Student: The target is an HDOD domain-containing protein from Bacteria candidate phyla: MNKQEMKFWARMFENTPNMPPELMQGWIDNPKALKKILSGLVPTETHLTSLTSLSVASNIANPYDFFKTSEGLSTSLGFDLNLLSQATRGRVLLKTIIGYADLVQVASDAEVGSELPEDYVFEDVDTYLAHLATLIRGQLDGKSGVLLNNANANIFYVRVNGEVFVVSIRWSIRENMWQCRMSHLNTGVWGVGNRVFSATAA

The starting nanobody is: EVQLVESGGGLVQPGGSLRLSCAASGGTFSDGEIGWFRQAPGKEREFVAAINLLSGGTAYADSVKGRFTISADNSKNTAYLQMNSLKPEDTAVYYCAKEQFGMFTDWGQGTLVTVSS

Modelled complex:
Amino acid sequence: MNKQEMKFWARMFENTPNMPPELMQGWIDNPKALKKILSGLVPTETHLTSLTSLSVASNIANPYDFFKTSEGLSTSLGFDLNLLSQATRGRVLLKTIIGYADLVQVASDAEVGSELPEDYVFEDVDTYLAHLATLIRGQLDGKSGVLLNNANANIFYVRVNGEVFVVSIRWSIRENMWQCRMSHLNTGVWGVGNRVFSATAA
Amino acid sequence: EVQLVESGGGLVQPGGSLRLSCAASGGTFSDGEIGWFRQAPGKEREFVAAINLLSGGTAYADSVKGRFTISADNSKNTAYLQMNSLKPEDTAVYYCAKEQFGMFTDWGQGTLVTVSS
């Protein structure tokens, strides 16, 4: 611990309010609640706009076939080998409320994740692919909608075989098609104007 | 993959100006973004400014808004950072980076800017 950190904790000790022993023990027994209160010392992160709720009602006959056979989209090798290869279901019929927010500052994956709801990672490949297919199908010609069509990325975090990956979707103005890409976390930083999706709205 | 080379760094007095250049080669300069980042001694790398090469749209860190201007000349595959009203806290190694698919992944070697009397 450096000198600045030592001074900070000395000030924290000096300014801790007197409290009855049972209240003090309550904080000791509930470290997550204490952490939440102490988080108020750190300014609110401003990398993302407020989260917007989105209802996605998917009825996709076969998510694998959608990504393999649809015109107007292309998938990277990484997307095919690591995500699409894990699709196991035929028809996916499911309604889910997810969230999205836009980047207003440059942010790493860690910074983005810290500002999203706790359960922001899409945990099931088949339902994720069905929801993504539903969104793309509604904008196959690159028209306006929930997916940004301005060459900025639409970013999703997806767990595959225990590891979280980034799935990014963009409309290529040059190629006039949707591009789907998968990459590992922490390979760079996201620029302003990209849209990030969350598996949960709150 | 694109190769990026920064130039234009140096020593300048507070209140002075510098213009940094970022020359790109070996890849596409026609789309995506070019960004400038900086790293002061003992601190994490931080974002400074970015420009979208297709639209011309720009973004700036709050600490440099109104003082720094990013621009690009696509015919020369070069981006520029005009830095005015420089302060000692602007002292850092400045890096340019190329964005692809929303993410800055290709980086230059950096150019040192020192603001000191």

All structures, and all gains or losses in binding, are computed rather than measured.

What happens with serine in place of Ala59 and leucine in place of Phe104, numbering the binder sequentially?

Tutor: Ala59 in CDR2 touches target Val192; Phe104 in CDR3 rests on target Val189 and Gly191, with a backbone hydrogen bond to Val189. The calculation strongly disfavors this variant. No reliable pose emerges to explain why.

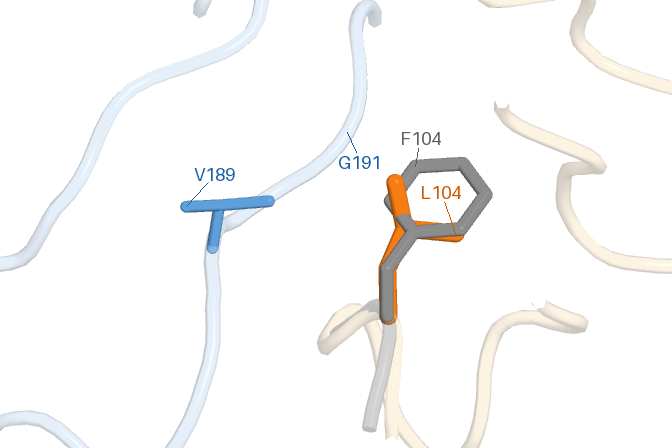
Leucine (orange) in place of Phe104 (gray), with target Val189 and Gly191 (blue). Only one of the repeated predictions is pictured each time, with dashes for its possible hydrogen bonds; the discussion ignores those that don't recur across predictions.

Student: And the same leucine with proline in place of Ala59?

Tutor: This alters the same contacts and is also strongly disfavored, again without a trustworthy pose. The shared loss of the aromatic ring may matter, though neither variant isolates it.

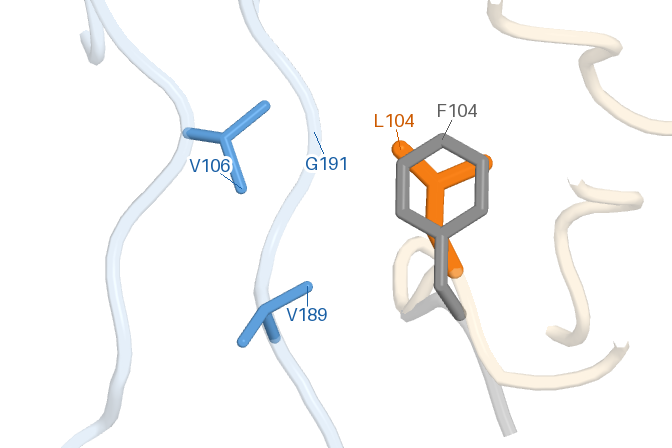
Leucine in place of Phe104, with target Val106, Val189 and Gly191.

Student: What about aspartate in place of Phe101 and phenylalanine in place of Met103?

Tutor: In CDR3, Phe101 lies across target Ser168, Ile169, Arg170, Gln179 and Arg181, while Met103 follows the target loop from Thr187 to Trp190. The pair is heavily disfavored. Its placement is too uncertain to blame either substitution.

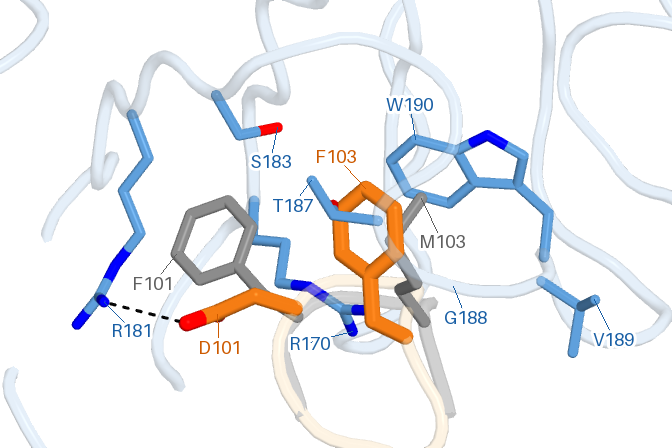
Aspartate in place of Phe101 and phenylalanine in place of Met103, with target Arg170, Arg181 and Trp190.

Student: Aspartate in place of Gln100, with arginine in place of Met103?

Tutor: Gln100 only grazes target Arg181, and Met103 lines that loop. The calculation favors this variant, making it the best design so far. Asp100 forms a salt bridge with target Arg181. Arg103 stays against the loop, pairs with target Asp109, and hydrogen-bonds to Ser183, Thr187 and the His184 backbone. Complementary charges probably help, at either position or both.

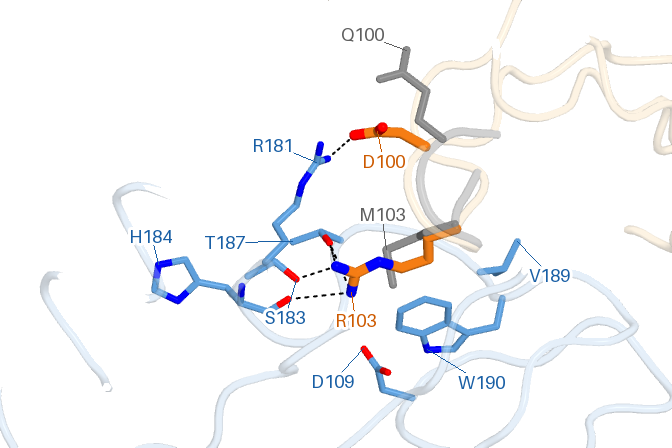
Arginine in place of Met103 and aspartate in place of Gln100, with target Asp109 and Arg181.

Student: From there, serine in place of Asn52 and leucine in place of Arg103?

Tutor: Asn52 in CDR2 has no persistent target contact, whereas Arg103 holds that polar network. This variant is disfavored. Ser52 gains nothing, and Leu103 keeps the loop packing without the salt bridge or hydrogen bonds, a plausible cost here.

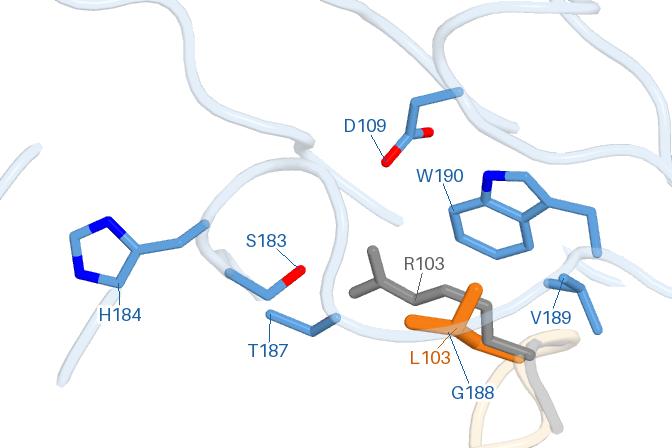
Leucine in place of Arg103, with target Asp109, Ser183 and Thr187.

Student: How about tyrosine in place of Phe101 and glutamine in place of Arg103?

Tutor: Phe101 covers the target's strands, and Arg103 reaches its Asp109. The calculation disfavors this sharply and finds no dependable pose. Losing the positive charge might contribute, but the cause is unresolved.

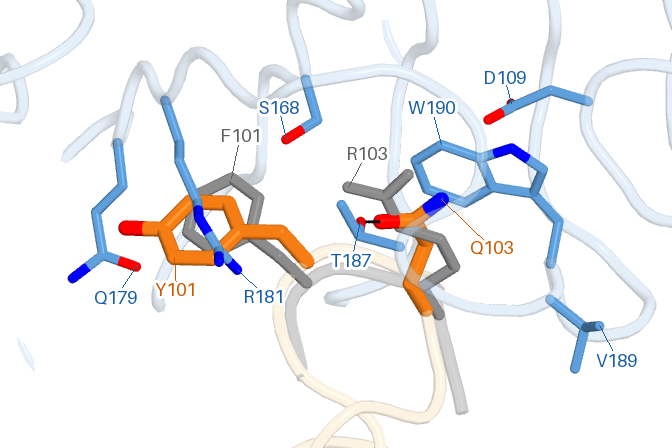
Glutamine in place of Arg103 and tyrosine in place of Phe101, with target Asp109 and Gln179.

Student: Histidine in place of Phe101 and leucine in place of Gly102?

Tutor: Beside Phe101's strand contacts, the Gly102 backbone hydrogen-bonds to target Gly191 and Asn194. The variant is strongly disfavored and cannot be placed reliably. A side chain at 102 may crowd that close approach, although histidine could also be responsible.

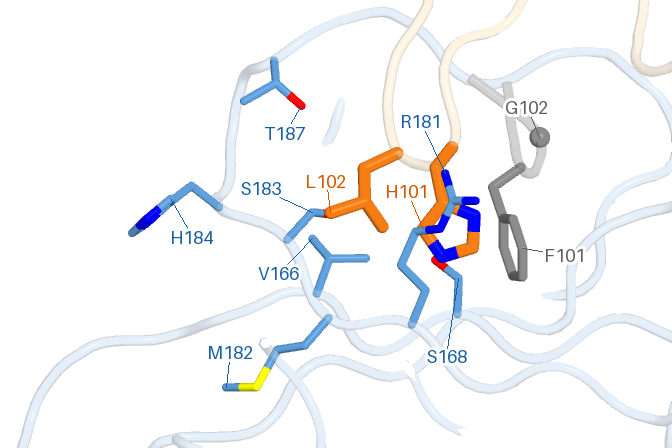
Histidine in place of Phe101 and leucine in place of Gly102, overlaid on the earlier pose near target Val166, Ser168 and Arg181.

Student: Leucine in place of Phe101 and tyrosine in place of Phe104?

Tutor: The original rings cover the target's strands and its Val189 and Gly191, respectively. This pair is disfavored by a wide margin. Without a credible pose, I cannot separate the lost ring from the added hydroxyl.

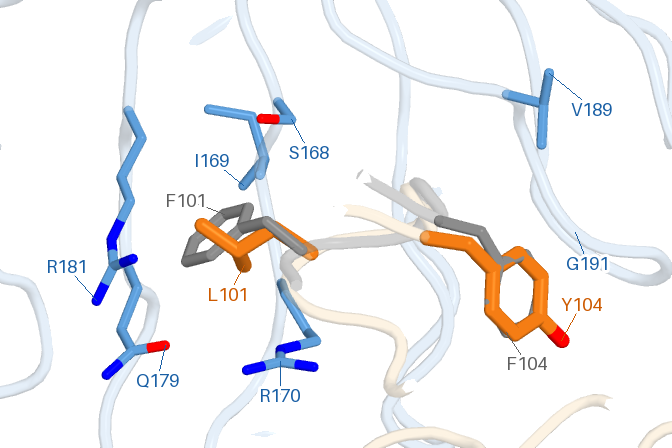
Leucine in place of Phe101 and tyrosine in place of Phe104, with target Arg170, Arg181 and Val189.

Student: What of methionine in place of both Leu54 and Asp100?

Tutor: Leu54 in CDR2 lacks a stable partner; Asp100 pairs with target Arg181. The calculation is about neutral, so neither substitution is kept. Met54 leans on target Arg174, but Met100 merely brushes Arg170 and Arg181, and binder Phe101 loses target Ile169. Gains and losses may cancel.

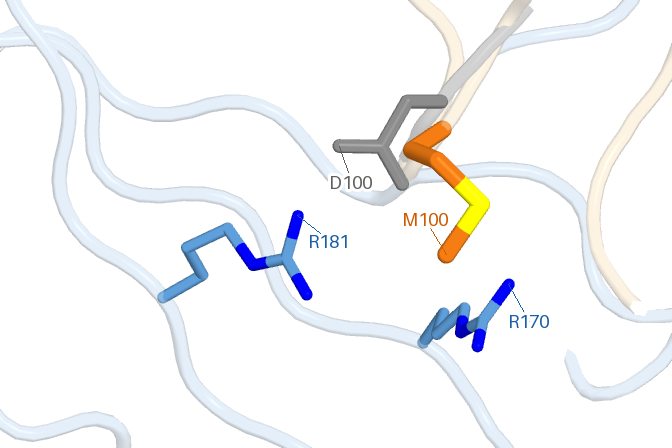
Methionine in place of Asp100, with target Arg170 and Arg181.

Student: Serine in place of Asn52, now with proline in place of Arg103?

Tutor: Asn52 makes no lasting contact, while Arg103 engages target Asp109 and the loop. This is heavily disfavored, with no convincing pose. Proline removes the charge and may distort the CDR3 backbone.

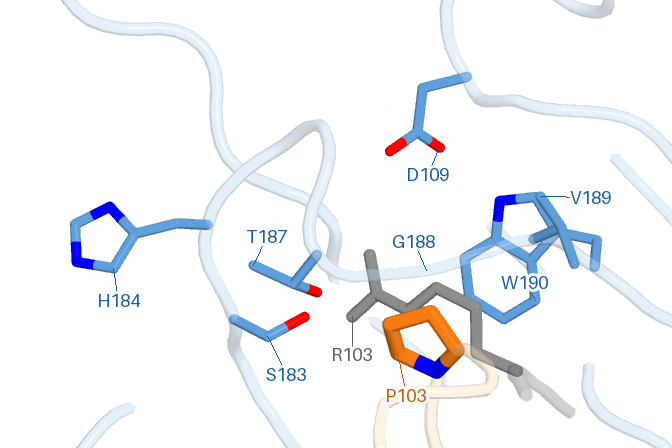
Proline in place of Arg103, overlaid on the earlier pose near target Asp109 and Trp190.

Student: Leucine in place of Phe101 and tryptophan in place of Arg103?

Tutor: These positions meet the target's strands and loop, respectively. The calculation strongly disfavors the variant, leaving its pose uncertain. Leucine may cover the strands less well, or tryptophan may be too bulky.

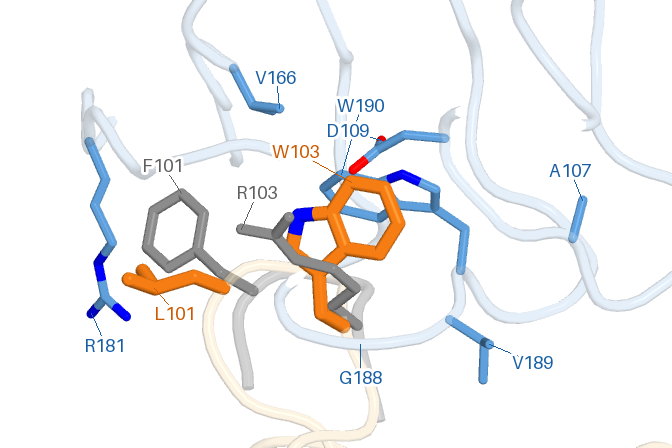
Tryptophan in place of Arg103 and leucine in place of Phe101, overlaid on the earlier pose near target Asp109, Arg181 and Trp190.

Student: Glutamate in place of Leu54 and tyrosine in place of Phe104?

Tutor: Leu54 has no regular partner, and Phe104 sits on target Val189 and Gly191. Favored by the calculation, this becomes the best design so far. Tyr104 preserves the old contacts. Glu54 touches target Ala151 and hydrogen-bonds to Ser172 and the backbones of Ile173 and Arg174. Elsewhere, binder Asp100 gains a salt bridge to target Arg170, Phe47 gains target Val192, and Phe101 loses target Ile169. Glutamate's new bonds are a likely explanation, though it is not tested alone.

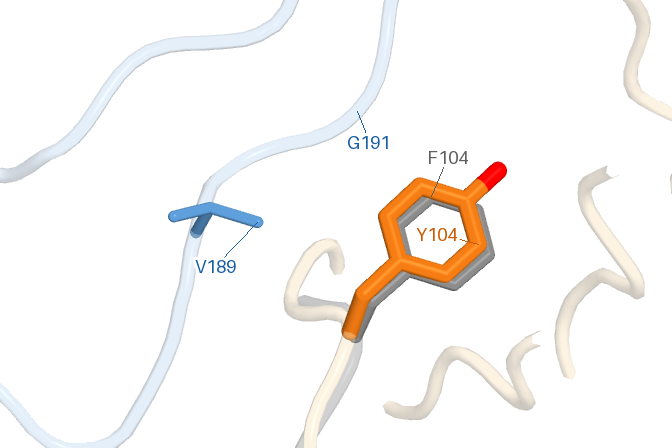
Tyrosine in place of Phe104, with target Val189 and Gly191.

Student: Then lysine in place of Arg103 and asparagine in place of Tyr104?

Tutor: In this model, Arg103 lies along the target loop, hydrogen-bonding to His184 and Thr187, while Tyr104 covers target Val189 and Gly191. The variant is sharply disfavored. No clear pose results, but retaining a positive charge appears insufficient when arginine's shape and the ring both go.

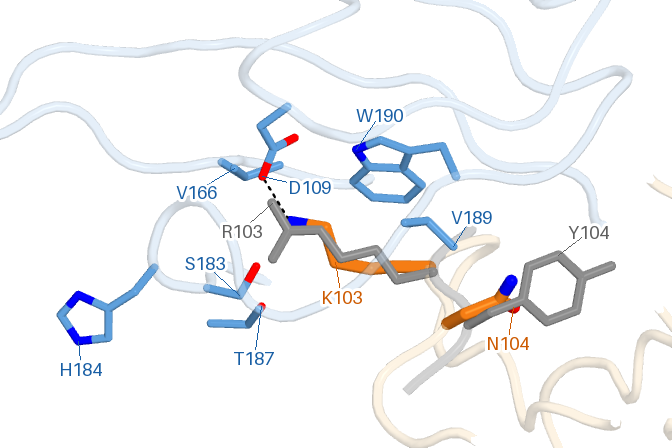
Lysine in place of Arg103 and asparagine in place of Tyr104, with target His184, Thr187 and Val189.

Student: Tyrosine in place of Phe101 and leucine in place of Arg103?

Tutor: Phe101 touches target Ser168, Arg170, Gln179 and Arg181; Arg103 bonds to the loop. The calculation shows no real preference, so the best design so far stands. Tyr101 keeps the same partners, and Leu103 lines target Thr187 through Trp190. Tyrosine thus seems tolerated, and arginine's polar bonds look dispensable here. The contacts don't explain why the earlier Leu103 variant fares worse.

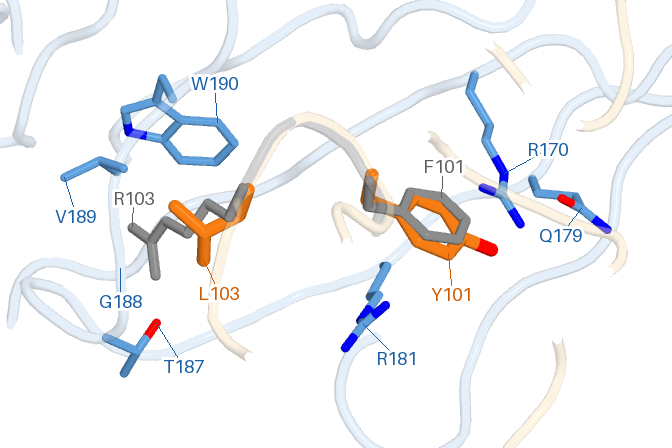
Leucine in place of Arg103 and tyrosine in place of Phe101, with target Arg170, Arg181 and Trp190.

Student: Aspartate in place of Glu99 and valine in place of Phe101?

Tutor: Glu99 in CDR3 skims target Asn194, and Phe101 spans the strands. The calculation disfavors this pair. Asp99 has no consistent contact, Val101 misses target Gln179, and binder Asp100 loses its bridge to target Arg170. Valine may be too short to replace the ring.

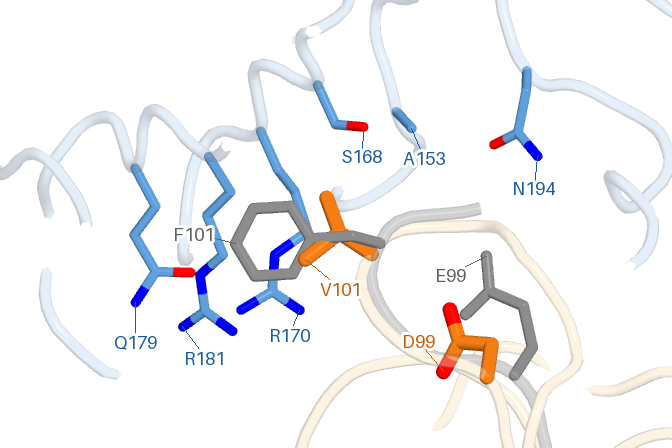
Valine in place of Phe101 and aspartate in place of Glu99, with target Arg170, Gln179 and Asn194.

Student: Isoleucine in place of Ser30 and serine in place of Asp31?

Tutor: In CDR1, the Ser30 backbone hydrogen-bonds to target Arg174, and Asp31 forms salt bridges with target Arg170 and Arg174. This variant is favored, and both substitutions are kept. Ile30 rests against Arg174, while Ser31 only brushes both arginines. Nonpolar packing may compensate for the lost bridges, but the contacts don't fully explain the gain.

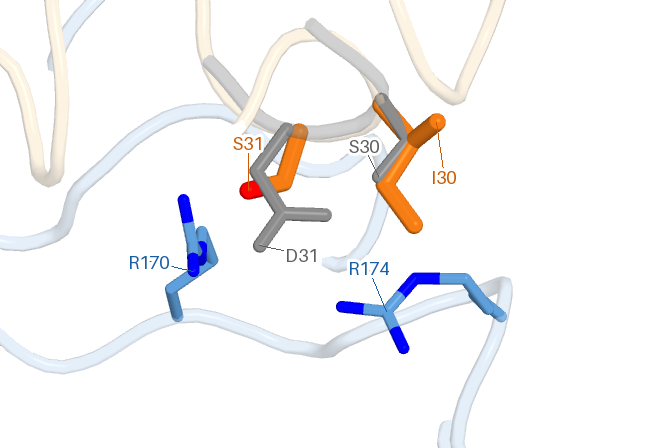
Serine in place of Asp31 and isoleucine in place of Ser30, with target Arg170 and Arg174.

Student: Which design is best overall?

Tutor: That one, carrying Ile30, Ser31, Glu54, Asp100, Arg103 and Tyr104. The calculation strongly favors it over the start, with moderate confidence in its interface: EVQLVESGGGLVQPGGSLRLSCAASGGTFISGEIGWFRQAPGKEREFVAAINLESGGTAYADSVKGRFTISADNSKNTAYLQMNSLKPEDTAVYYCAKEDFGRYTDWGQGTLVTVSS

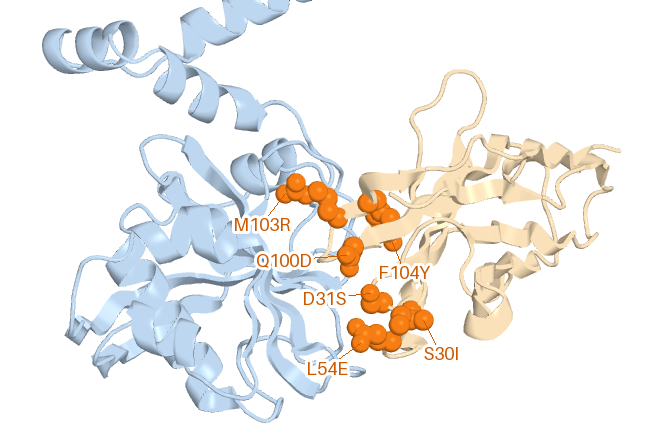
The final complex, with the target pale blue, the binder pale orange and substituted side chains as orange spheres.

Student: What does this target want from a binder?

Tutor: The predictions favor an interface centered on CDR3: aromatic rings at 101 and 104, and glycine at 102, whose backbone meets target Gly191 and Asn194. Aspartate at 100 suits target Arg170 and Arg181, and arginine at 103 suits target Asp109 and the nearby loop, though each is replaced in a neutral variant. Around this core, they favor designs with glutamate at 54 near target Ser172, and isoleucine at 30 with serine at 31 near target Arg174. Framework Phe37 and Phe47 cover target Val106.

They disfavor variants that lose phenylalanine or tyrosine at 101 or 104, enlarge Gly102, or put proline or an aromatic residue at 103. Since every substitution comes paired, these individual preferences remain inferences.